# Designing a minibinder against an SDR family oxidoreductase

The target is a short-chain dehydrogenase/reductase (SDR) family oxidoreductase from Hyphomicrobiales, and the sequence used may cover just one domain. Its site is an exposed strand with helices on either side and a loop at its far end. The binder is a 90-residue miniprotein.

Target sequence: MKDPKAALENITRCSALELGKHNIRVNSVNPTVVMTPISSGHWSQPHVAEPFLKQMPLGRWATEDEVAGPIVFLLSDAASMITGIHPPIDGGYTCR

Starting binder: PSFFYNFILLTSPMKLTGKDKKKIRKLVKEAIRKVLKSDEPVVSKFSKKSKKDPNKKLHPYIIAAPEKQIEELIKKYFITKEEFIKLVEQ

In silico complex, binder last:
């Protein structure tokens, strides 16, 4: 696959269409780097992170809760009419 | 290490209590940590019996993977989607 985001979007949308008649909702989220309490690696290094964070409107990596919150919402009854979407959780990195 | 990750979320209608949501949040955080550490796909599911039919299991599925691997993983799981439908509807 040349474009993994397009593949994710296509599979999410097609699965939602097929599984909707079985009352199954299908969504996806596309986070960037997530900082964990024990994370200390490639992305925690300032020189590695800085070029990417400069392109990101919110300018920081997401926390675990900032990714988990949207996921729990999409899995809950509060999202009962939401299916087939694929929002990024990327601080605005891909909004251009 | 990957820059983007994908989380595919499948669920059927199920009333989730606040307690259930806390359990799912913990499962999601565990999946995040595993996929970041290993850079390999992780599948997580929350299981709860249906109130209408106690023998029917209803559960959200969470499939987490590095963006580069998502197409191969999706092909594997969606080739067997009939099995997913059977599990959710039984």
């Amino acid at each position: 696959m040349k474009d993994p985001k397009a593949a994710l979007e296509n599979i999410t949308r097609c699965s939602a269409l097929e599984l909707g008649k079985h009352n199954i909702r299908v969504n996806s989220v596309n986070p960037t780097v997530v900082m964990t309490p024990i994370s200390s690696g490639h992305w925690s290094q300032p020189h590695v992170a800085e070029p990417f964070l400069k392109q990101m409107p919110l300018g920081r990596w997401a926390t675990e809760d900032e990714v988990a919150g949207p996921i729990v919402f999409l899995l809950s009854d509060a999202a009962s009419m939401i299916t087939g979407i694929h929002p990024p959780i990327d601080g605005g990195y891909t909004c251009r | 290490p990957s820059f983007f990750y994908n989380f595919i979320l499948l669920t059927s209608p199920m009333k989730l209590t606040g307690k259930d949501k806390k359990k799912i949040r913990k499962l999601v955080k565990e999946a995040i940590r595993k996929v970041l550490k290993s850079d390999e796909p992780v599948v997580s599911k929350f299981s709860k019996k249906s109130k209408k039919d106690p023998n029917k299991k209803l559960h959200p599925y969470i499939i987490a993977a590095p963006e580069k691997q998502i197409e191969e993983l999706i092909k594997k799981y969606f080739i067997t989607k009939e099995e997913f439908i059977k599990l959710v509807e039984q």

All structures and outcomes here are computed predictions, and none has been tested at the bench.

In the starting model, the binder's first strand pairs with the target's strand, making backbone hydrogen bonds to target R25, N27, V29 and P31. Just ahead of that strand, binder F3 sits among target T32, V33, W43, F52, W61 and Y93. The binder's first helix lies against the target helix running from E64 to L75, while its second covers target L8, I11 and L19 on the other side. Each mutant is made from the best design so far and compared with it, and every swap is in the binder.

## The paired strand and its flanking loops

For T11→W with P13→F, the computed result is weaker binding to the target. Binder W11 keeps the threonine's backbone hydrogen bond to target R25 and its packing against R25 and L75. Binder F13 still rests on target N23 and adds a backbone hydrogen bond to it, as it can now that the proline is gone. Farther off, binder E67 loses its salt bridge to target K5. The two large rings find no new partners and may simply be hard to accommodate, though neither can be blamed alone.

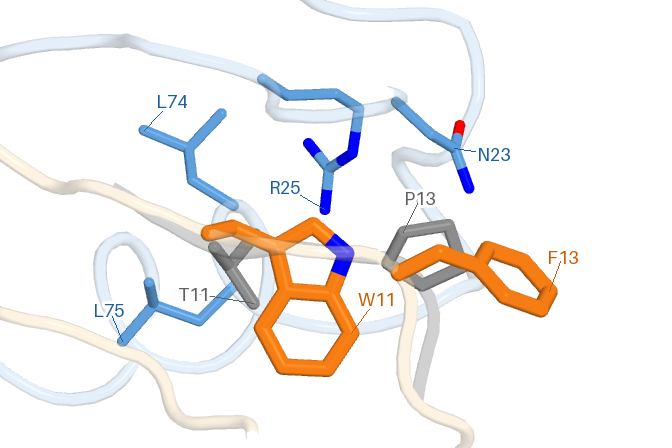
T11→W and P13→F near target N23, R25, L74 and L75, with old side chains in gray, new ones in orange and target residues in blue. Dashes in these pictures mark polar contacts in a single prediction; the text counts only contacts that most of the models share.

After P13→H and E89→T, the modelled interface is plausibly as stable as before. Binder H13 makes the same backbone hydrogen bond to target N23 that phenylalanine did. Binder E89 only grazed target H22, whereas T89 settles against both H22 and I24. The extra contacts bring no evident net gain, and the starting design stays in place.

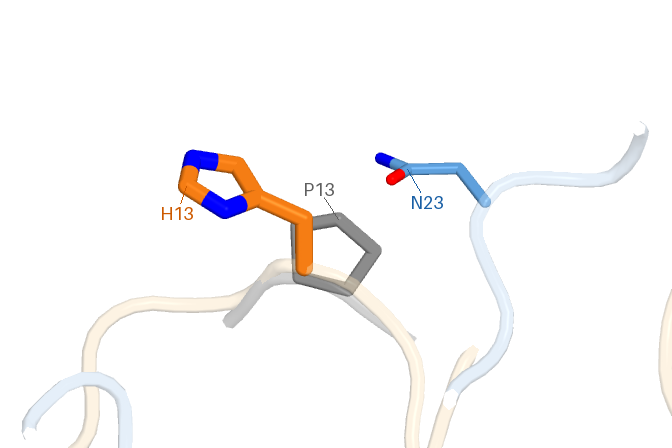
P13→H beside target N23.

Making F7→Q and M14→K together is predicted to weaken binding greatly. Binder F7 lay on target V29, P31 and I71, with a backbone hydrogen bond to V29. Q7 gives all this up and lies against target K5 and L8, while binder I8 takes over the bond to V29, suggesting that the strand has slipped in register. Binder M14 hardly reached target D77, and K14 has no lasting contact. The loss of a buried ring is the likelier cause, although this mutant cannot separate the swaps.

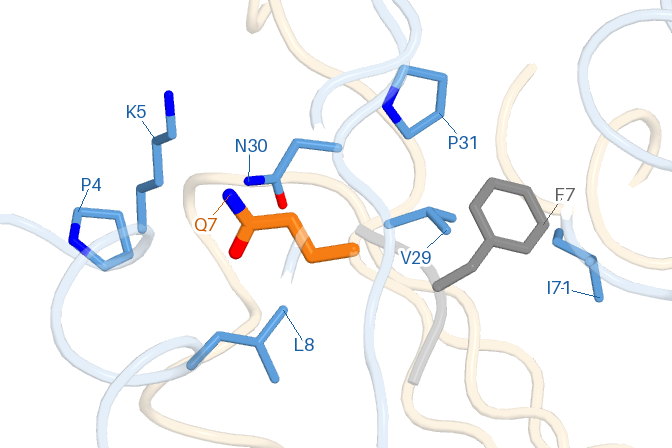
F7→Q with target K5, L8, V29, P31 and I71 among the surrounding residues.

Computed binding is essentially unaltered by P1→V. At the binder's very tip, valine leans on target H42 and W43 just as proline did, and elsewhere binder Y77 picks up target I11. Either small nonpolar residue seems to serve, and the proline stays.

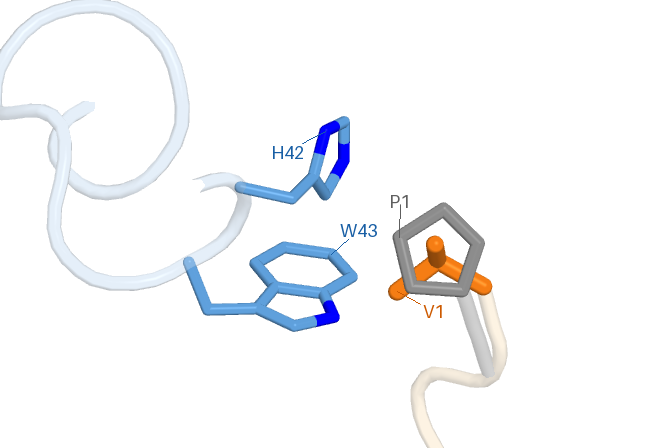
P1→V next to target H42 and W43.

## The first helix and the patch around target L75

With L36→E, the predicted interface is plausibly more stable. Binder L36, in the first helix, packed against target V34. The glutamate instead hydrogen-bonds to target T36 and lies against I38, so a polar side chain may suit this rim of the site, where a hydroxyl is within reach. There are wider adjustments too: the backbone of binder M14 bonds to target D77 and binder I24 meets target V72, while the links from binder S2 to target W43 and binder E67 to target K5 disappear. This mutant becomes the best design so far, and E36 is carried forward.

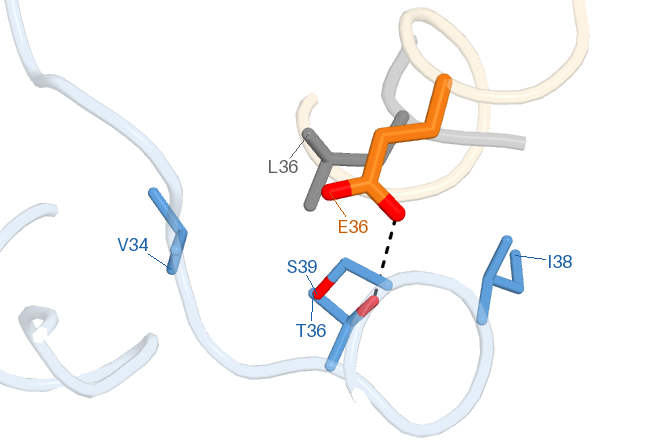
L36→E near target V34, T36, I38 and S39.

The pair L10→I and I62→R weakens predicted binding by a wide margin. In the paired strand, binder I10 touches target V26 as the leucine did. In the third strand, binder I62 covered target L75, but R62 finds no steady partner. Binder M14 and L16 also lose hold of target D77 and S76. I suspect the arginine, since a charged group is a poor cover for a leucine, but the change in branching at position 10 could contribute.

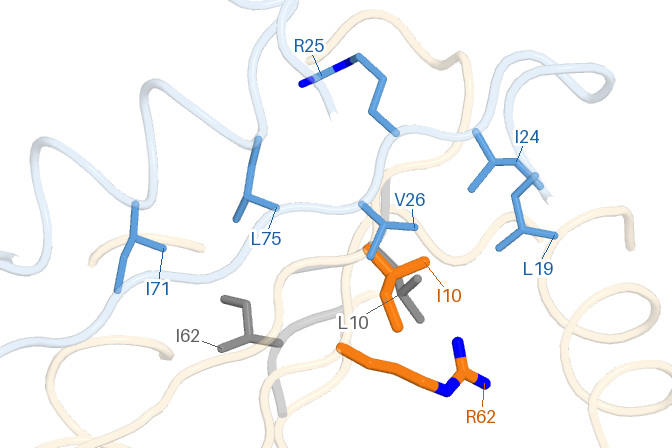
L10→I and I62→R, with target V26, I71 and L75 among the residues drawn.

For M14→E, the calculation gives weaker binding. This binder loop residue loses its backbone hydrogen bond to target D77 and makes no stable contact in its place. Its neighbours rearrange, with binder K15 moving against D77 and binder L16 leaving target S76. Repulsion between the new glutamate and the target's aspartate is a reasonable guess. Methionine is retained.

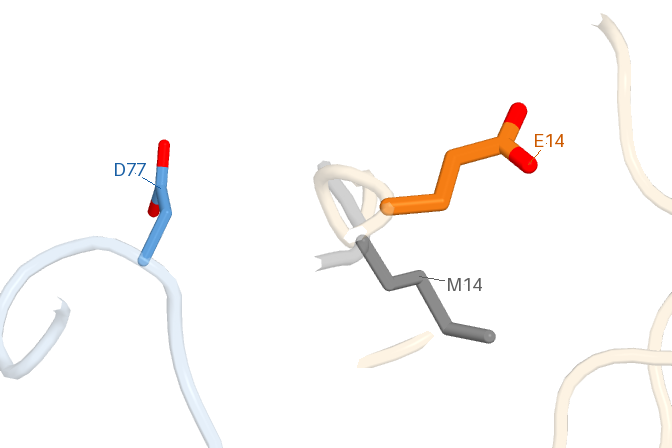
M14→E beside target D77.

## The second helix and the loop before it

The modelled interface after E67→L is plausibly less stable. Binder E67, in the loop before the second helix, touches target P4, and leucine extends that contact to K5 and L8. Yet binder F3 loses its packing on target V33, binder F4 leaves target Y93, and binder E89 loses a hydrogen bond to target H22. The better local fit may come at the price of a shift in the rest of the binder.

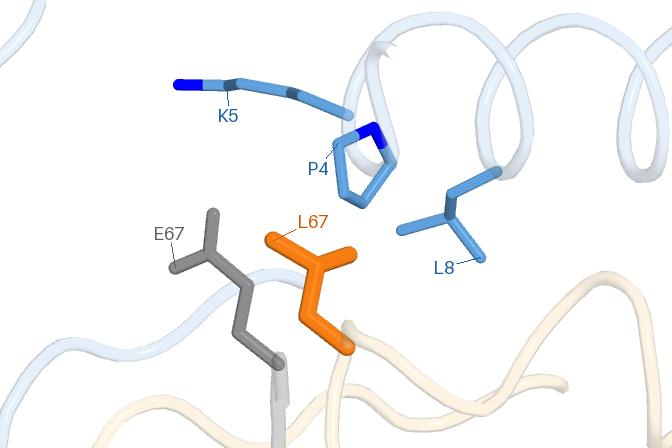
E67→L against target P4, K5 and L8.

In the second helix, F84→M is expected to weaken binding. Binder F84 rested on target I24, whereas methionine lies against target L19, and binder I85 moves onto target H22 and I24. Binder Y77 loses both its packing on target I11 and its hydrogen bond to S15, and binder F3 again slips off target V33. The rigid ring may help seat this helix in a way that a flexible chain cannot.

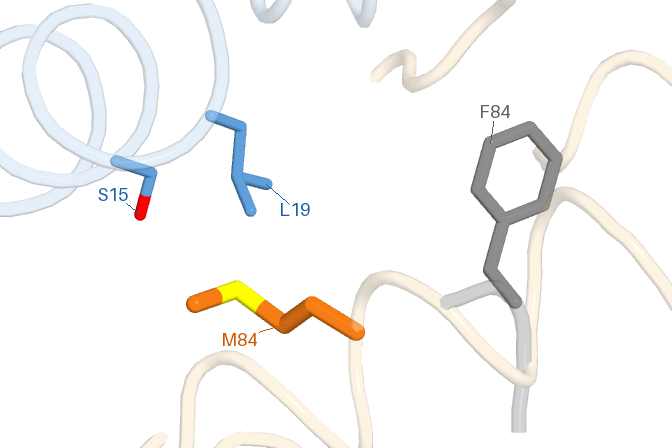
F84→M near target S15 and L19, with the old binder superimposed on the new pose.

## The helical faces on either side of the strand

For R25→K with P60→I, the computed result is tighter binding. Binder R25, in the first helix, made a salt bridge to target D65 and a hydrogen bond to its backbone. The lysine lies instead against target A68 and V72, presumably using the hydrocarbon part of its side chain. In the third strand, binder I60 covers target L75 as the proline did, and isoleucine is generally better suited to a strand.

The gain comes even though binder E82 approaches the like charge of target E18, and the hydrogen bonds from binder M14 to target D77 and binder E36 to target T36 lapse. Those bonds are evidently dispensable here. Better nonpolar packing is a plausible explanation, but the credit cannot be divided between the swaps. Both are carried forward in what is now the best design so far.

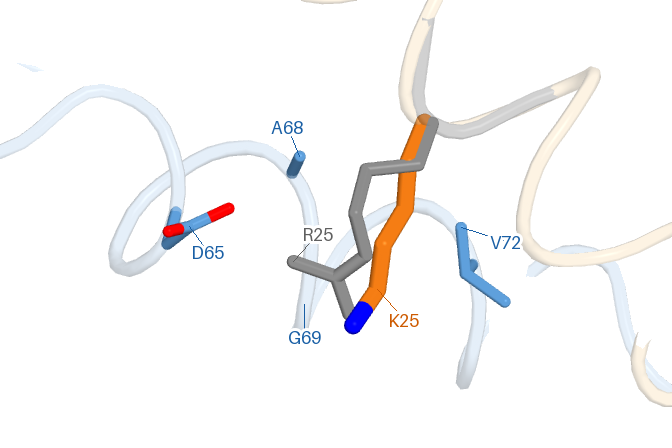
R25→K alongside target D65, A68, G69 and V72.

After I74→K, the interface is predicted to be about as stable as before. Binder I74, in the second helix, touches target M1 and I11, and lysine keeps only I11. Binder Y5 also loses its packing on target P31, while binder P1 gains target W43. The lysine's aliphatic stem probably stands in for isoleucine well enough, but the swap is not kept.

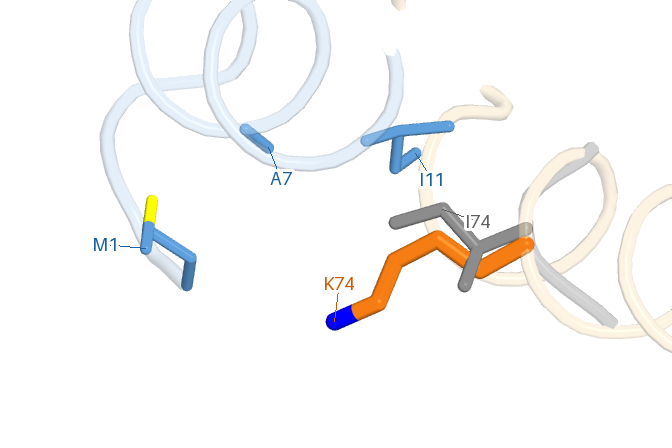
I74→K near target M1, A7 and I11.

In the first helix, V28→I leaves modelled binding as it is. Both side chains pack against target A68 and I71, and elsewhere binder L73 gains contact with target L8. There appears to be room for the extra carbon but nothing new for it to reach, so valine remains.

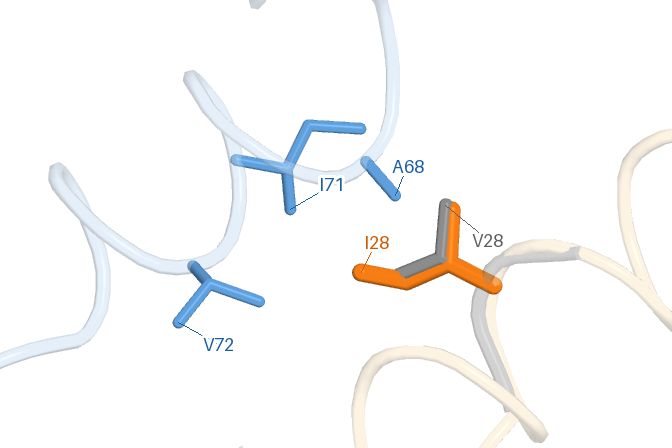
V28→I against target A68, I71 and V72.

Computed binding is again about the same with I24→M and L73→Y. Binder M24 keeps the isoleucine's contact with target V72 and extends to L75. Binder Y73 packs on target L8, which the leucine only brushed, and binder E36 hydrogen-bonds to target T36 and S39. However, binder F4 pulls away from target N30, P31 and D90. The gains and losses may cancel, and neither swap is kept.

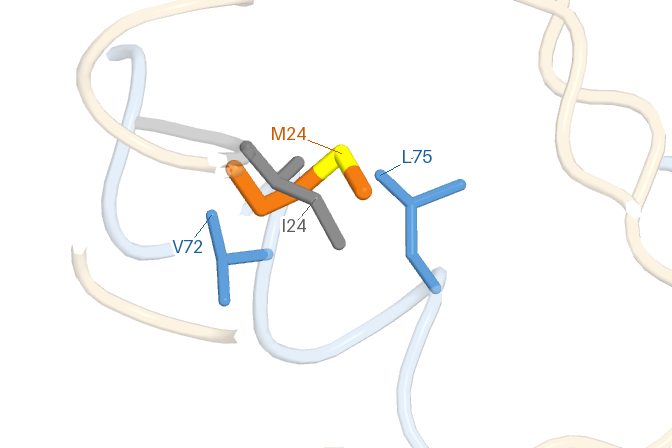
I24→M beside target V72 and L75.

With E89→D, the modelled interface is plausibly just as stable. Near the binder's C-terminus, the shorter acid preserves the glutamate's hydrogen bond to target H22. Together with the earlier threonine, this suggests a tolerant position at the edge of the site. Glutamate stays.

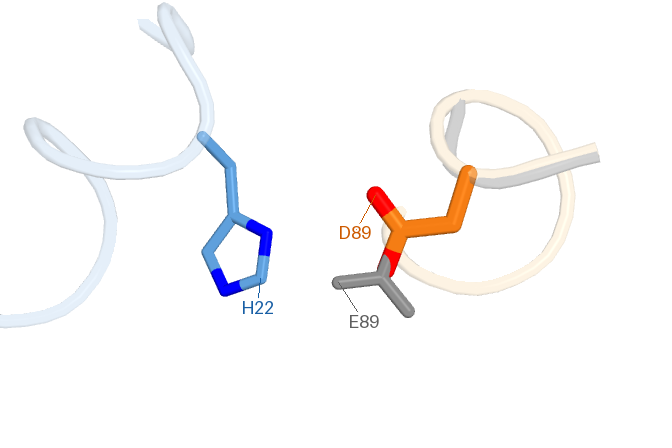
E89→D next to target H22.

Back in the middle of the second helix, I74→R leaves predicted binding much as it is. Like lysine, arginine holds on to target I11 and lets go of M1, and binder Y5 again loses its packing on target P31. The agreement suggests that the contact with M1 matters little and that a charge can be accommodated here. Isoleucine remains.

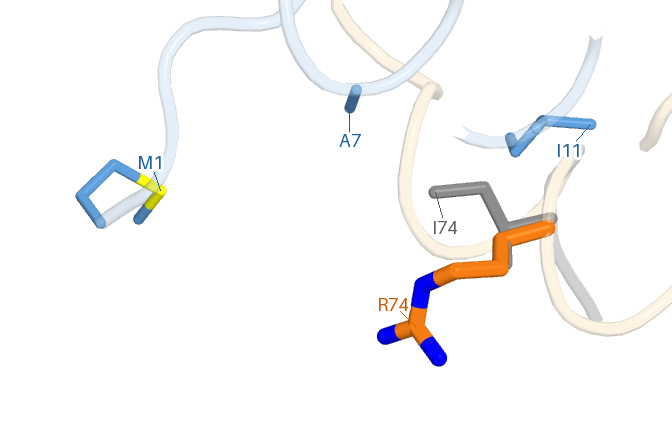
I74→R near target M1, A7 and I11.

For V88→W, the computed outcome is weaker binding. Tryptophan, late in the second helix, touches target I24 as the valine did and finds nothing more. Binder E36 gains contacts with target V34, but binder F3, Y5 and I70 lose their packing on target V33, P31 and P4, respectively. Changes so far from the swap suggest that the bulky ring nudges the whole binder out of position.

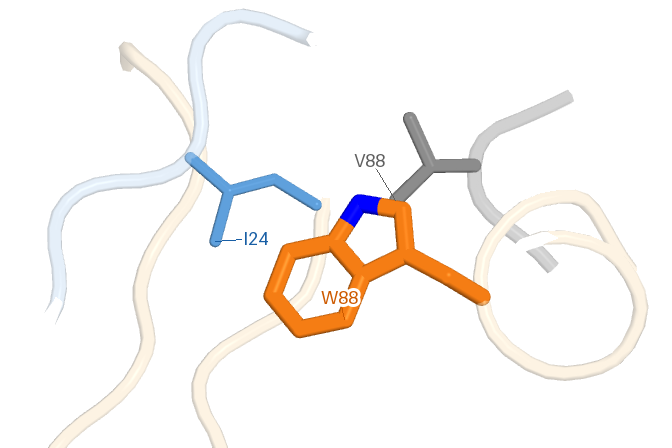
V88→W beside target I24, with the old binder superimposed on the new pose.

## The middle of the paired strand

After F7→K, the predicted interface is far less stable. Lysine loses the phenylalanine's backbone hydrogen bond to target V29 and its packing on V29, P31 and I71, and only skims target L8 and V29. Next door, binder N6 loses its hydrogen bond to target N30. This swap stands alone, so it supports what the glutamine mutant suggested: the ring probably fills a hydrophobic pocket and holds the strand in place, which neither polar replacement manages.

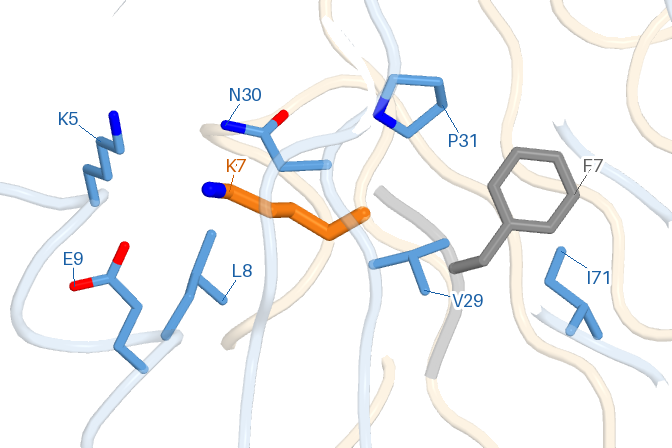
F7→K with target L8, V29, N30, P31 and I71 among the surrounding residues.

## What the target asks of a binder

The best design overall carries R25→K, L36→E and P60→I. It is predicted to bind far better than the starting design, and its interface is modelled with confidence.

Final binder: PSFFYNFILLTSPMKLTGKDKKKIKKLVKEAIRKVEKSDEPVVSKFSKKSKKDPNKKLHIYIIAAPEKQIEELIKKYFITKEEFIKLVEQ

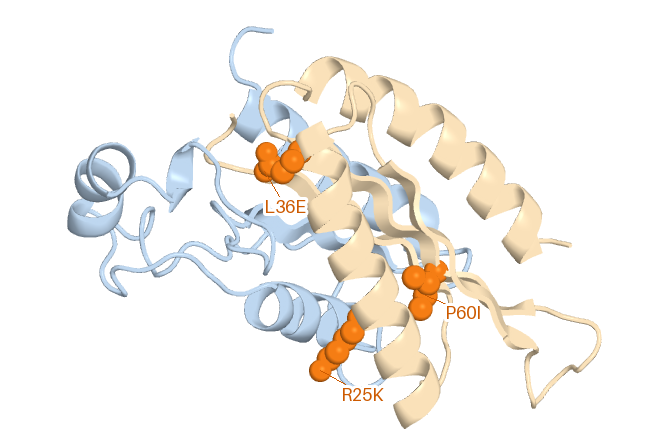
The final complex, with the target in pale blue, the binder in pale orange and the side chains that differ from the start as orange spheres.

The predictions favor a binder that extends the target's sheet, pairing its residues 5, 7, 9 and 11 with target P31, V29, N27 and R25. Position 7 has the clearest requirement, a phenylalanine against target V29, P31 and I71. Binder F3 and F4 fill the region around target T32 and Y93. They were never swapped, but F3 lost its packing on target V33 in several mutants predicted to bind more weakly.

Around target A68, I71, V72 and L75, the models favor nonpolar packing from binder positions 24, 28, 60 and 62, with lysine at 25 and isoleucine at 60 supported only as a pair. Binder K29 and R33 provide salt bridges to target D65 and E64, and glutamate is preferred to leucine at 36, although it has no steady target contact in the final model. Against target I24, the second helix does better with phenylalanine at 84 and a compact valine at 88. Binder positions 1, 74 and 89 look more forgiving.

The predictions argue against a polar or charged residue at binder position 7, glutamate at 14, leucine at 67, methionine at 84 and tryptophan at 88. Arginine at 62 and large rings at 11 and 13 are also suspect, though each was tried only alongside another swap. Throughout, added local contacts count for little in the models when the paired strand or the aromatic residues ahead of it lose their seating.